# Nanobody side chains at the surface of ribosome-binding factor A

The target is ribosome-binding factor A from a Clostridiales bacterium.

Target sequence: MSFRIDRLNSEMRKVIADVIDNKIKDPRVTQMVSVTNVEVAKDLKTAKVYLSIFGDEDKCKATFEAIRNAAGFIRKELSVAFSEIRSVPSLEFKLDTSMQYSSKIESILEDIKNGGGNNGN

Starting nanobody, numbered sequentially along the chain: QVQLVESGGGLVQAGGSLRLSCAASGSIDDNNIMGWYRQAPGKQRELVAAINHNGKTYYADSVKGRFTISRDNAKNTVYLQMNSLKPGDTAVYYCNLIQFYNGKARVYWGQGTQVTVSS

Structure prediction before any mutation:
């Protein structure tokens, strides 16, 4: 009956990613999506699902809204995958600003060019 | 720590083909995206193609139908098959890996490989 929240977060992330990649049929889900993190609340009633979406800004917004509108479908797929859990959490989708990594990468490259950073990581 | 090693660049005539490879080594998390960026002289680096661990792909409009990205997860290697090359494809091509660990993005770059497409 007990489970670790960290393991639940990780396992739900994998299922949600698979559903988004392979099972959502909405044609507005056109862009590559990464589920970067899942945070299930301690009471197990809600979960935050962070999405990073690749591509043109307008198409990313449309993909995000299509996924949000499919929250019920995604939750249903979770309940199938986690049948041993009495009630899977309801999902709140959030955009992960990690897609702004291109701006952060450009800043890191500028630091290297200007003699700031010294490691290649 | 992750290191990326590109290969396969070179000089090719317009209409020709090249295949780029990039092998990732080190601590690779399953939740990753591998991809190719390119930078032509005087231009900003732009995303060309990307592929996630599940095999879902993204292509820039300028390369759709001509370039194919694929990956071998067992080797942590990404490939870019570039067909019907045009002089406008001339650039340094950089392999990229983004991995997400505990909700944090970590970004790695290769050293780049030159692709030159002559008329």
């Amino acid at each position: 009956m007990s489970f670790r929240i960290d393991r639940l977060n990780s396992e739900m992330r994998k299922v949600i990613a698979d559903v988004i990649d392979n099972k959502i049929k909405d044609p507005r889900v056109t862009q590559m999506v990464s589920v970067t993190n899942v945070e299930v609340a301690k009471d197990l009633k809600t979960a935050k699902v962070y999405l990073s979406i690749f591509g043109d800004e307008d198409k990313c917004k449309a993909t995000f809204e299509a996924i949000r509108n499919a929250a019920g479908f995604i939750r249903k797929e979770l309940s199938v995958a986690f049948s041993e859990i009495r009630s899977v959490p309801s999902l709140e989708f959030k955009l992960d600003t990690s897609m702004q990594y291109s701006s952060k990468i450009e800043s890191i490259l500028e630091d290297i060019k200007n003699g700031g950073g010294n490691n290649g990581n | 720590q992750v290191q990326l090693v590109e290969s396969g660049g070179g000089l090719v005539q317009a209409g020709g083909s090249l295949r780029l490879s990039c092998a990732a080594s080190g601590s690779i998390d399953d939740n990753n995206i591998m991809g190719w960026y390119r930078q032509a002289p005087g231009k900003q680096r732009e995303l060309v193609a990307a592929i996630n661990h599940n095999g879902k792909t993204y292509y820039a409009d300028s390369v759709k139908g001509r370039f194919t990205i694929s990956r071998d997860n067992a080797k942590n290697t990404v490939y870019l098959q570039m067909n019907s090359l045009k002089p406008g494809d001339t650039a340094v091509y950089y392999c990229n890996l983004i991995q997400f660990y505990n909700g944090k993005a970590r970004v790695y770059w290769g050293q780049g490989t030159q692709v030159t497409v002559s008329s």

All structures and binding effects described here are predicted by computation, and none has been measured.

## The three binding loops

What does N31K + F100L do to the starting design? Predicted affinity falls sharply. Originally, Asn31 in the binder's CDR1 loop rests against the target's Arg13 and hydrogen-bonds to the backbone of its Val35, while Phe100 in CDR3 lies on target Thr36. The variant cannot be placed reliably, so its contacts are unknown and the starting design remains the current lead.

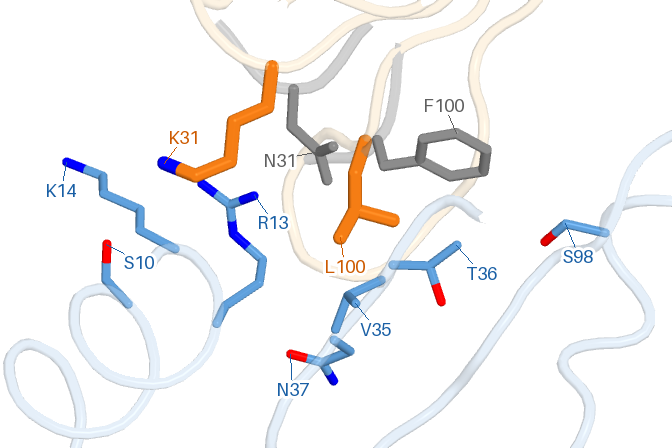
N31K + F100L overlaid on the earlier pose near target Arg13, Val35 and Thr36, with old side chains gray, new ones orange and target residues blue. Each close-up shows one of several predicted models, with close polar atoms joined by dashes; the description keeps to bonds found in a majority of the models.

How does K56H + F100H fare? Predicted affinity falls, and no dependable pose emerges. The binder's Lys56, in CDR2, only grazes target Asp21 and Met32. Histidine is shorter and mostly uncharged there, and more polar than phenylalanine at position 100, so either swap could be responsible.

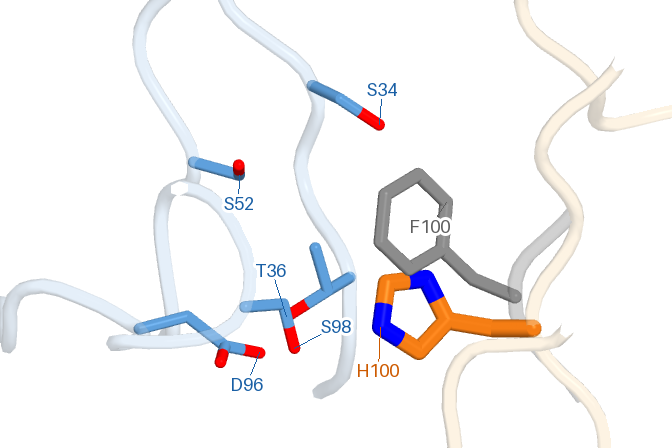
F100H overlaid on the earlier pose, near target Ser34, Thr36 and Ser52.

What about N54L + F100I? The result is a steep fall in predicted affinity, with the binding position uncertain. The binder's Asn54, in CDR2, donates a hydrogen bond to target Asp21, which leucine's side chain cannot do. Isoleucine also replaces the flat ring that lay on target Thr36.

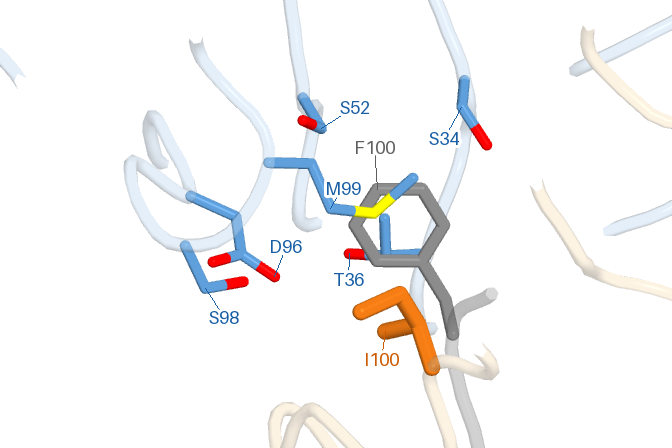
F100I beside target Ser34, Thr36 and Met99.

Where does I33Y + K56M + G103T leave the design? Predicted affinity falls, and the pose is unresolved. Ile33 in the binder's CDR1 sits against target Met32 and Phe54, a hydrophobic patch where tyrosine may be too bulky. The variant also removes Lys56's charge and enlarges CDR3's Gly103, which skims target Thr36, Asn37 and Asp96.

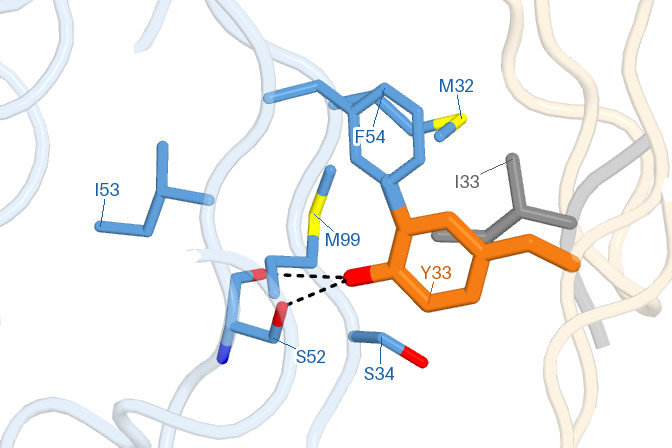
I33Y with target Met32, Ser34 and Phe54.

What happens with N54R + K56M? Predicted affinity falls, without a trustworthy pose. Although arginine could in principle pair with target Asp21, it reaches much farther than the asparagine that bonds there. Spacing may matter more than charge, though the loss of binder Lys56 clouds that inference.

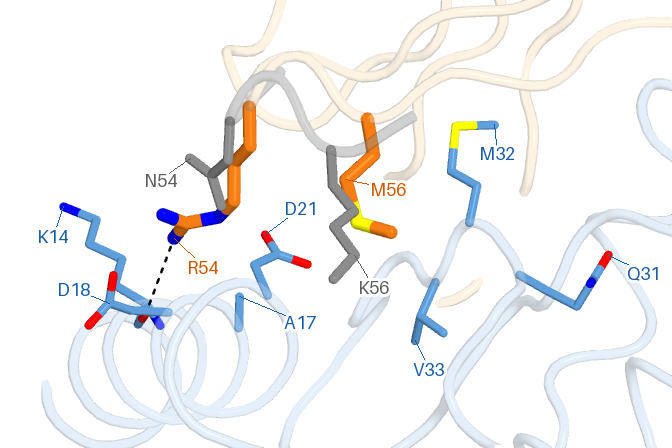
N54R + K56M near target Asp18, Asp21 and Met32.

How does N54V + F100S compare? Predicted affinity falls a long way, and the model settles on no clear placement. Valine cannot keep the side-chain hydrogen bond to target Asp21, and serine offers little surface to target Thr36. Both losses plausibly count.

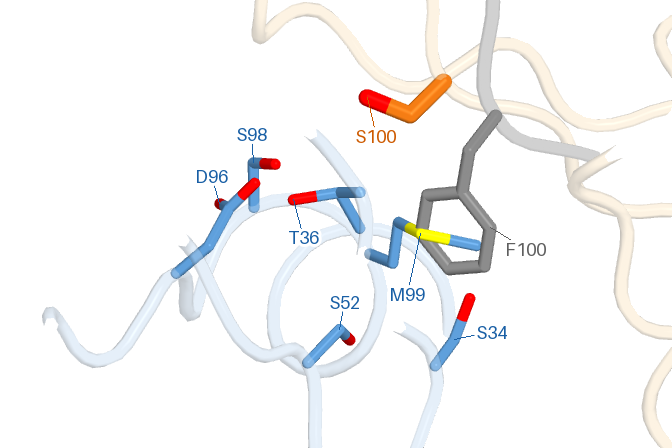
F100S near target Ser34, Thr36 and Ser52.

What comes of K56R + G103E + V107I? Here predicted affinity falls, again with no reliable pose. All three original residues touch the target only lightly, with CDR3's Val107 brushing target Ile105. Two swaps are conservative, but Glu103 would put a negative charge near target Asp96 and restrict a flexible backbone, making it a reasonable suspect.

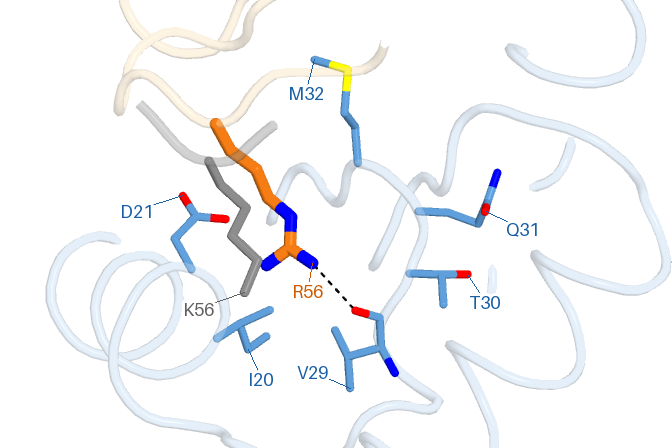
K56R near target Asp21, Thr30 and Met32.

## CDR2 and the target's Met32 and Phe54

What is the effect of A50G + T57Y, both in CDR2? Predicted affinity stays about level. The binder's Ala50 lies against target Met32 and Phe54, whereas glycine only grazes Met32, and Tyr57 makes as little contact as threonine did. Framework Leu47 leaves target Phe54, while binder Asn31 gains a hydrogen bond to target Arg13. These changes may offset each other, and the starting design stays ahead.

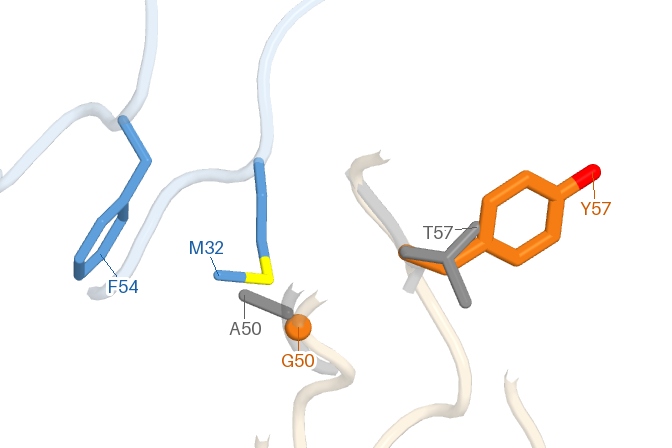
A50G + T57Y with target Met32 and Phe54.

And A50W + Y58M? Predicted affinity rises, making this variant the current lead. The binder's Trp50 keeps alanine's contacts with target Met32 and Phe54 and also reaches target Ile105. Met58 lies on target Met32, where tyrosine had rested on target Gly55. The pose shifts, bringing framework Trp109 onto target Ile112 and taking Leu47 off target Phe54. Fuller hydrophobic coverage is a plausible explanation, but the swaps cannot be credited separately.

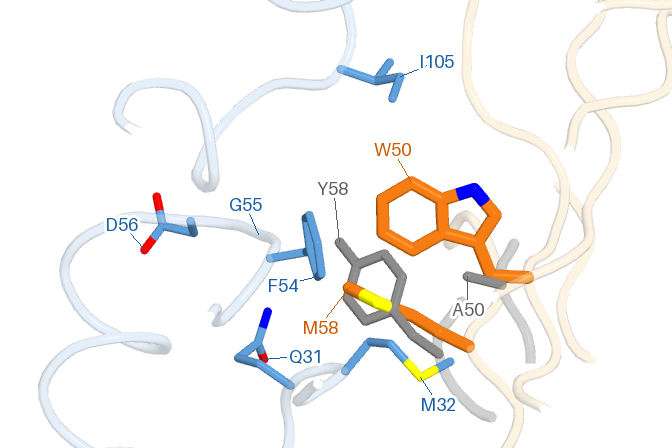
A50W + Y58M among target Met32, Phe54, Gly55 and Ile105.

## CDR1 and CDR3 around the target's Thr36

How does the current lead respond to N31D + F100W? Predicted affinity falls steeply, and the pose becomes uncertain. In the current lead, Phe100 fits among target Ser34, Thr36, Phe54 and Met99, where tryptophan may be too large. Aspartate might seem suited to target Arg13, but it loses the amide that bonds to the backbone of target Val35.

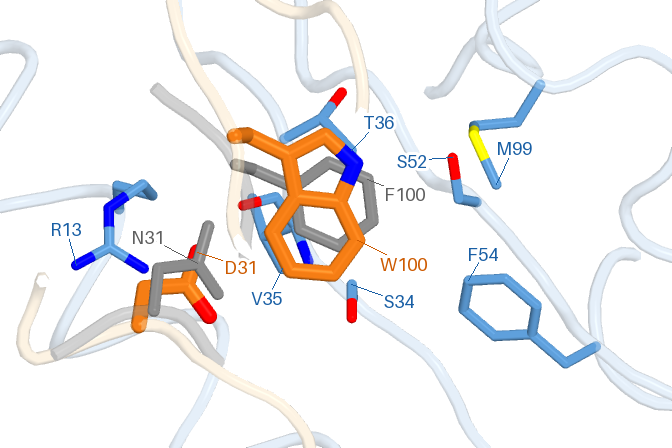
N31D + F100W overlaid on the earlier pose, near target Arg13, Val35, Thr36 and Phe54.

What does N31R + N102Y bring? Predicted affinity rises, and this variant becomes the current lead. The binder's Arg31 lies against target Arg13 and Thr36, and its hydrogen bond goes to the backbone of Thr36 instead of Val35. Arginines can stack despite their like charges, which may explain why the pairing is tolerated.

In CDR3, Asn102 had no stable contact, whereas Tyr102 spreads over target Asn37, Tyr50 and Asp96. As the pose shifts, binder Gly103 forms a backbone hydrogen bond with target Asp96 and framework Arg45 meets target Ile112. The new contacts appear to outweigh those lost by binder Tyr37, Phe100 and Ala105.

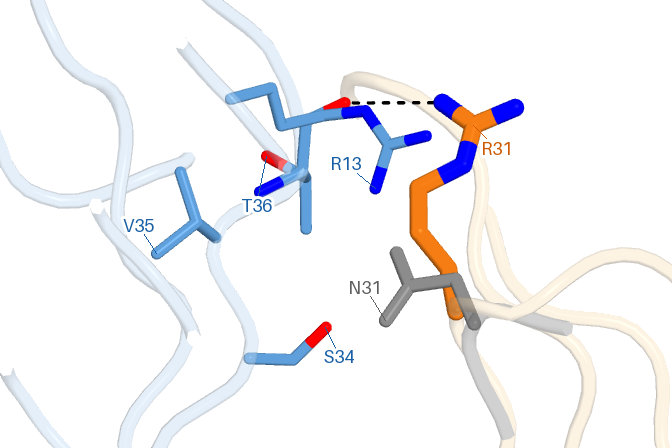
N31R beside target Arg13, Val35 and Thr36.

Where does M58E + Y101N + A105V lead? To a sharp fall in predicted affinity. Glutamate hardly touches target Met32, which methionine covered, and binder Asn101 loses tyrosine's light contacts with target Thr36 and Asp96. Val105 gains contact with target Lys104, but the binder's Tyr102 leaves target Tyr50 and Asp96, and Gly103 loses its bond. A lightly touching residue may still help hold a loop in shape.

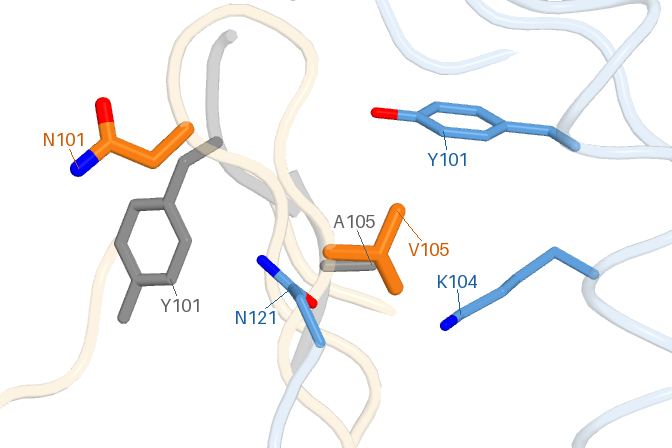
Y101N + A105V with the target's Tyr101, Lys104 and Asn121.

What follows from R31Y + M58D + V107W? Predicted affinity falls heavily, and no convincing pose remains. Tyrosine removes the arginine bonded to target Thr36, aspartate puts a charge beside hydrophobic target Met32, and tryptophan may crowd target Ile108, where valine fits.

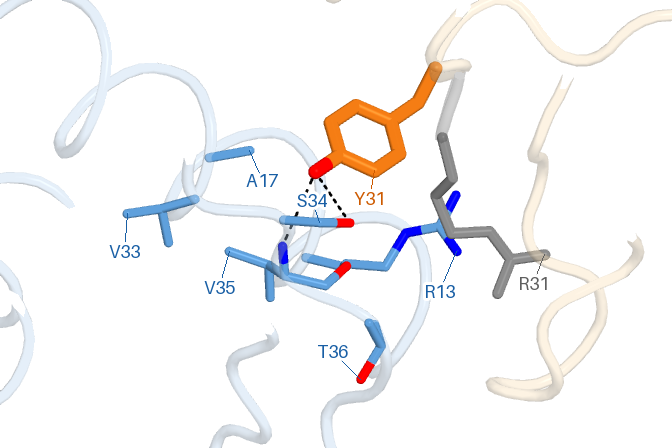
R31Y near target Arg13, Val33 and Thr36.

How does R31Y + K104R + Y108L turn out? The fall in predicted affinity is again large, with no secure placement. In CDR3, Lys104 has no lasting target contact and Tyr108 only brushes target Asn118. Suspicion therefore rests on losing binder Arg31, as in the previous variant, although that swap is never tested alone.

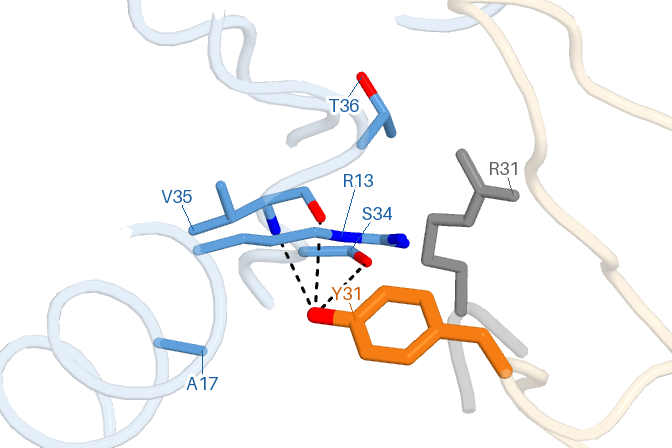
R31Y with target Arg13, Ser34 and Thr36.

## The hydrophobic patch and its rim

What does I33M + K56F do? Predicted affinity falls sharply, leaving the pose undetermined. In the current lead, Ile33 contacts target Met32 and Phe54, and Lys56 rests on target Met32. Methionine keeps position 33 hydrophobic, while phenylalanine would place an uncharged ring near target Asp21. This variant alone cannot show which matters.

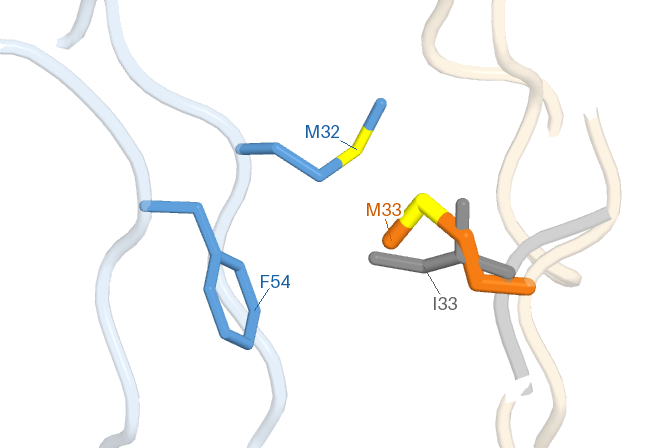
I33M overlaid on the earlier pose, beside target Met32 and Phe54.

What about F100Y + Y102A + R106K? Predicted affinity falls markedly. Alanine gives up all of binder Tyr102's contacts, the pose shifts, and Gly103's bond to target Asp96 disappears. Binder Tyr100 keeps target Ser34 and reaches Thr36 and Met99 but leaves Phe54, while Lys106 loses only a faint touch on target Gly120. Removing the ring at position 102 is the likeliest cost.

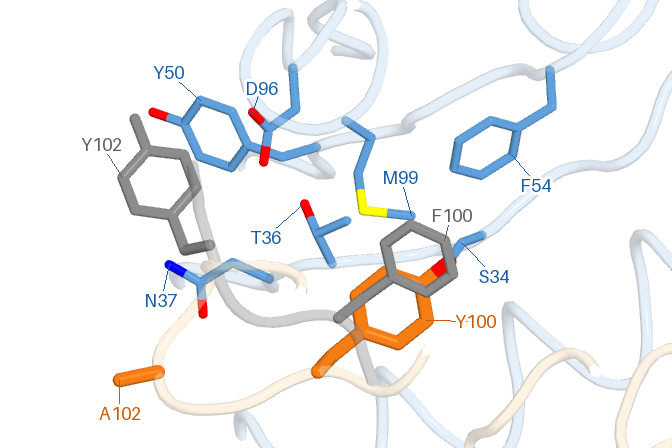
F100Y + Y102A near target Ser34, Asn37, Tyr50, Phe54 and Asp96.

How does I33M + W50A + K104E perform? Predicted affinity rises sharply, and this variant takes over as the current lead. The binder's Met33 keeps isoleucine's contacts with target Met32 and Phe54. Ala50 only skims target Met32, but binder Ile98 gains contact with target Ile105, which tryptophan had touched. Glu104 merely brushes target Ser98.

These contacts do not explain so large a gain. Methionine may need the room that tryptophan vacates, which would fit both I33M variants, or the charge reversal may help. Trp50 is evidently dispensable in this setting.

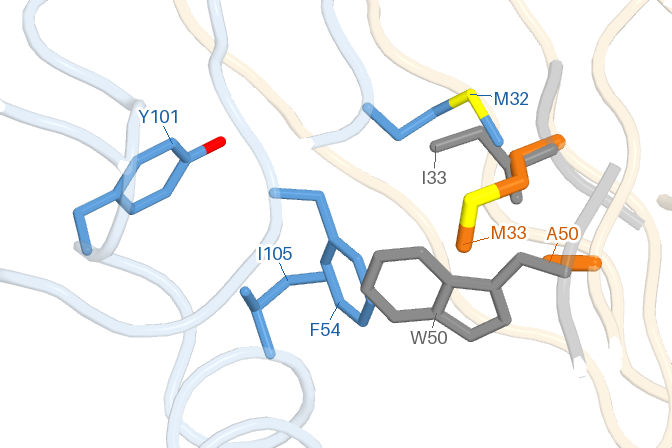
I33M + W50A with target Met32, Phe54 and Ile105.

What happens with R31T + K56I + Y102Q? Predicted affinity falls far below the current lead's. Binder Thr31 hydrogen-bonds to target Arg13 but loses Thr36, and Gln102 only grazes target Thr36 and Asn37. Ile56 keeps lysine's contacts with target Asp21 and Met32, without the charge. In the shifted pose, binder Asp29 replaces Asp30 in a salt bridge to target Arg13, Ile98 leaves target Phe54, and Gly103 loses its bond. Relieving the like-charge pairing does not appear to repay these losses.

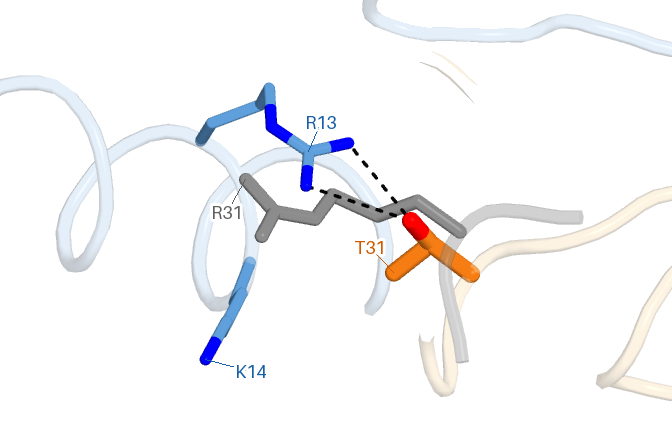
R31T near target Arg13 and Lys14, with the old binder laid onto the new pose.

And R31L + Y101M + A105R? Predicted affinity falls steeply. Binder Leu31 touches target Arg13 but loses the bond to Thr36, while Met101 remains marginal. Arg105 does much more than alanine, forming a salt bridge with target Asp111, hydrogen-bonding to Ser107 and contacting Ile108. Yet the pose shifts, CDR1's salt bridges rearrange, and binder Ile98 leaves target Phe54 and Ile105. New bonds at the rim seem a poor trade for central packing.

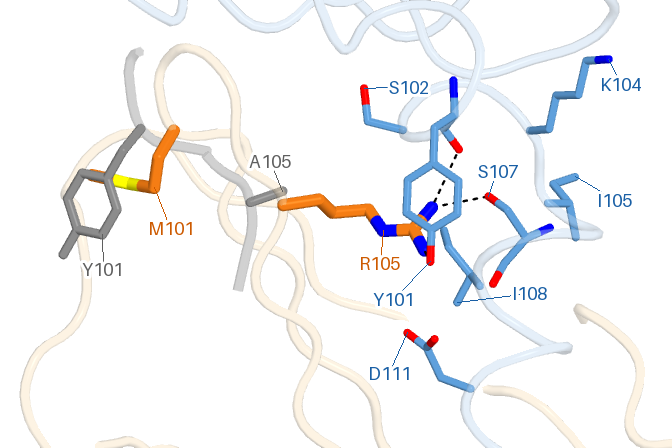
Y101M + A105R near the target's Tyr101, Ser107, Ile108 and Asp111.

## What this target wants from a binder

The best design overall carries N31R + I33M + Y58M + N102Y + K104E, with position 50 back at alanine. Its interface is confidently modelled, and its predicted affinity is far above the starting design's.

Final sequence: QVQLVESGGGLVQAGGSLRLSCAASGSIDDRNMMGWYRQAPGKQRELVAAINHNGKTMYADSVKGRFTISRDNAKNTVYLQMNSLKPGDTAVYYCNLIQFYYGEARVYWGQGTQVTVSS

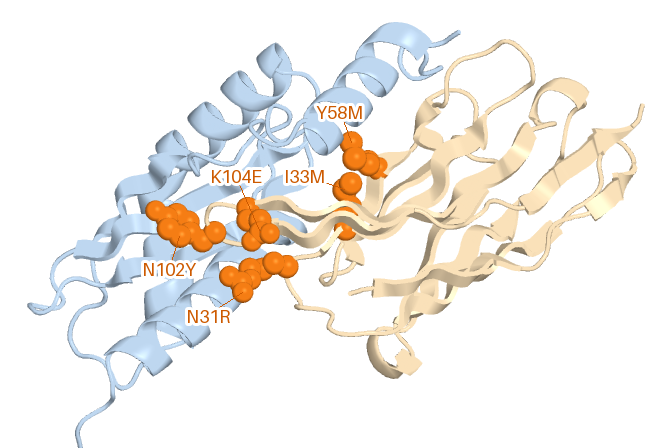
The final complex, with the target pale blue, the binder pale orange and side chains that differ from the start as orange spheres.

The predictions favor hydrophobic side chains over the target's Met32, Phe54, Ile105 and Ile108, supplied by binder Met33, Met58, Ile98, Phe100 and Val107. Position 50 can stay small. Beside this patch, they favor an aromatic Tyr102 across target Asn37, Tyr50 and Asp96, with Gly103 bonding to Asp96 through its backbone.

The favored polar contacts come from binder Asp30, in a salt bridge with target Arg13, and Arg31, which reaches the backbone of target Thr36. Binder Asn52 and Asn54 hydrogen-bond to target Asp21, with Lys56 alongside.

Because swaps always come in groups, the cautions are inferences. The predictions argue against replacing the binder's Phe100, Asn54, Lys56 or Gly103, placing an acid at position 58, giving up Arg31 or Tyr102, and gaining peripheral bonds at the expense of the hydrophobic center.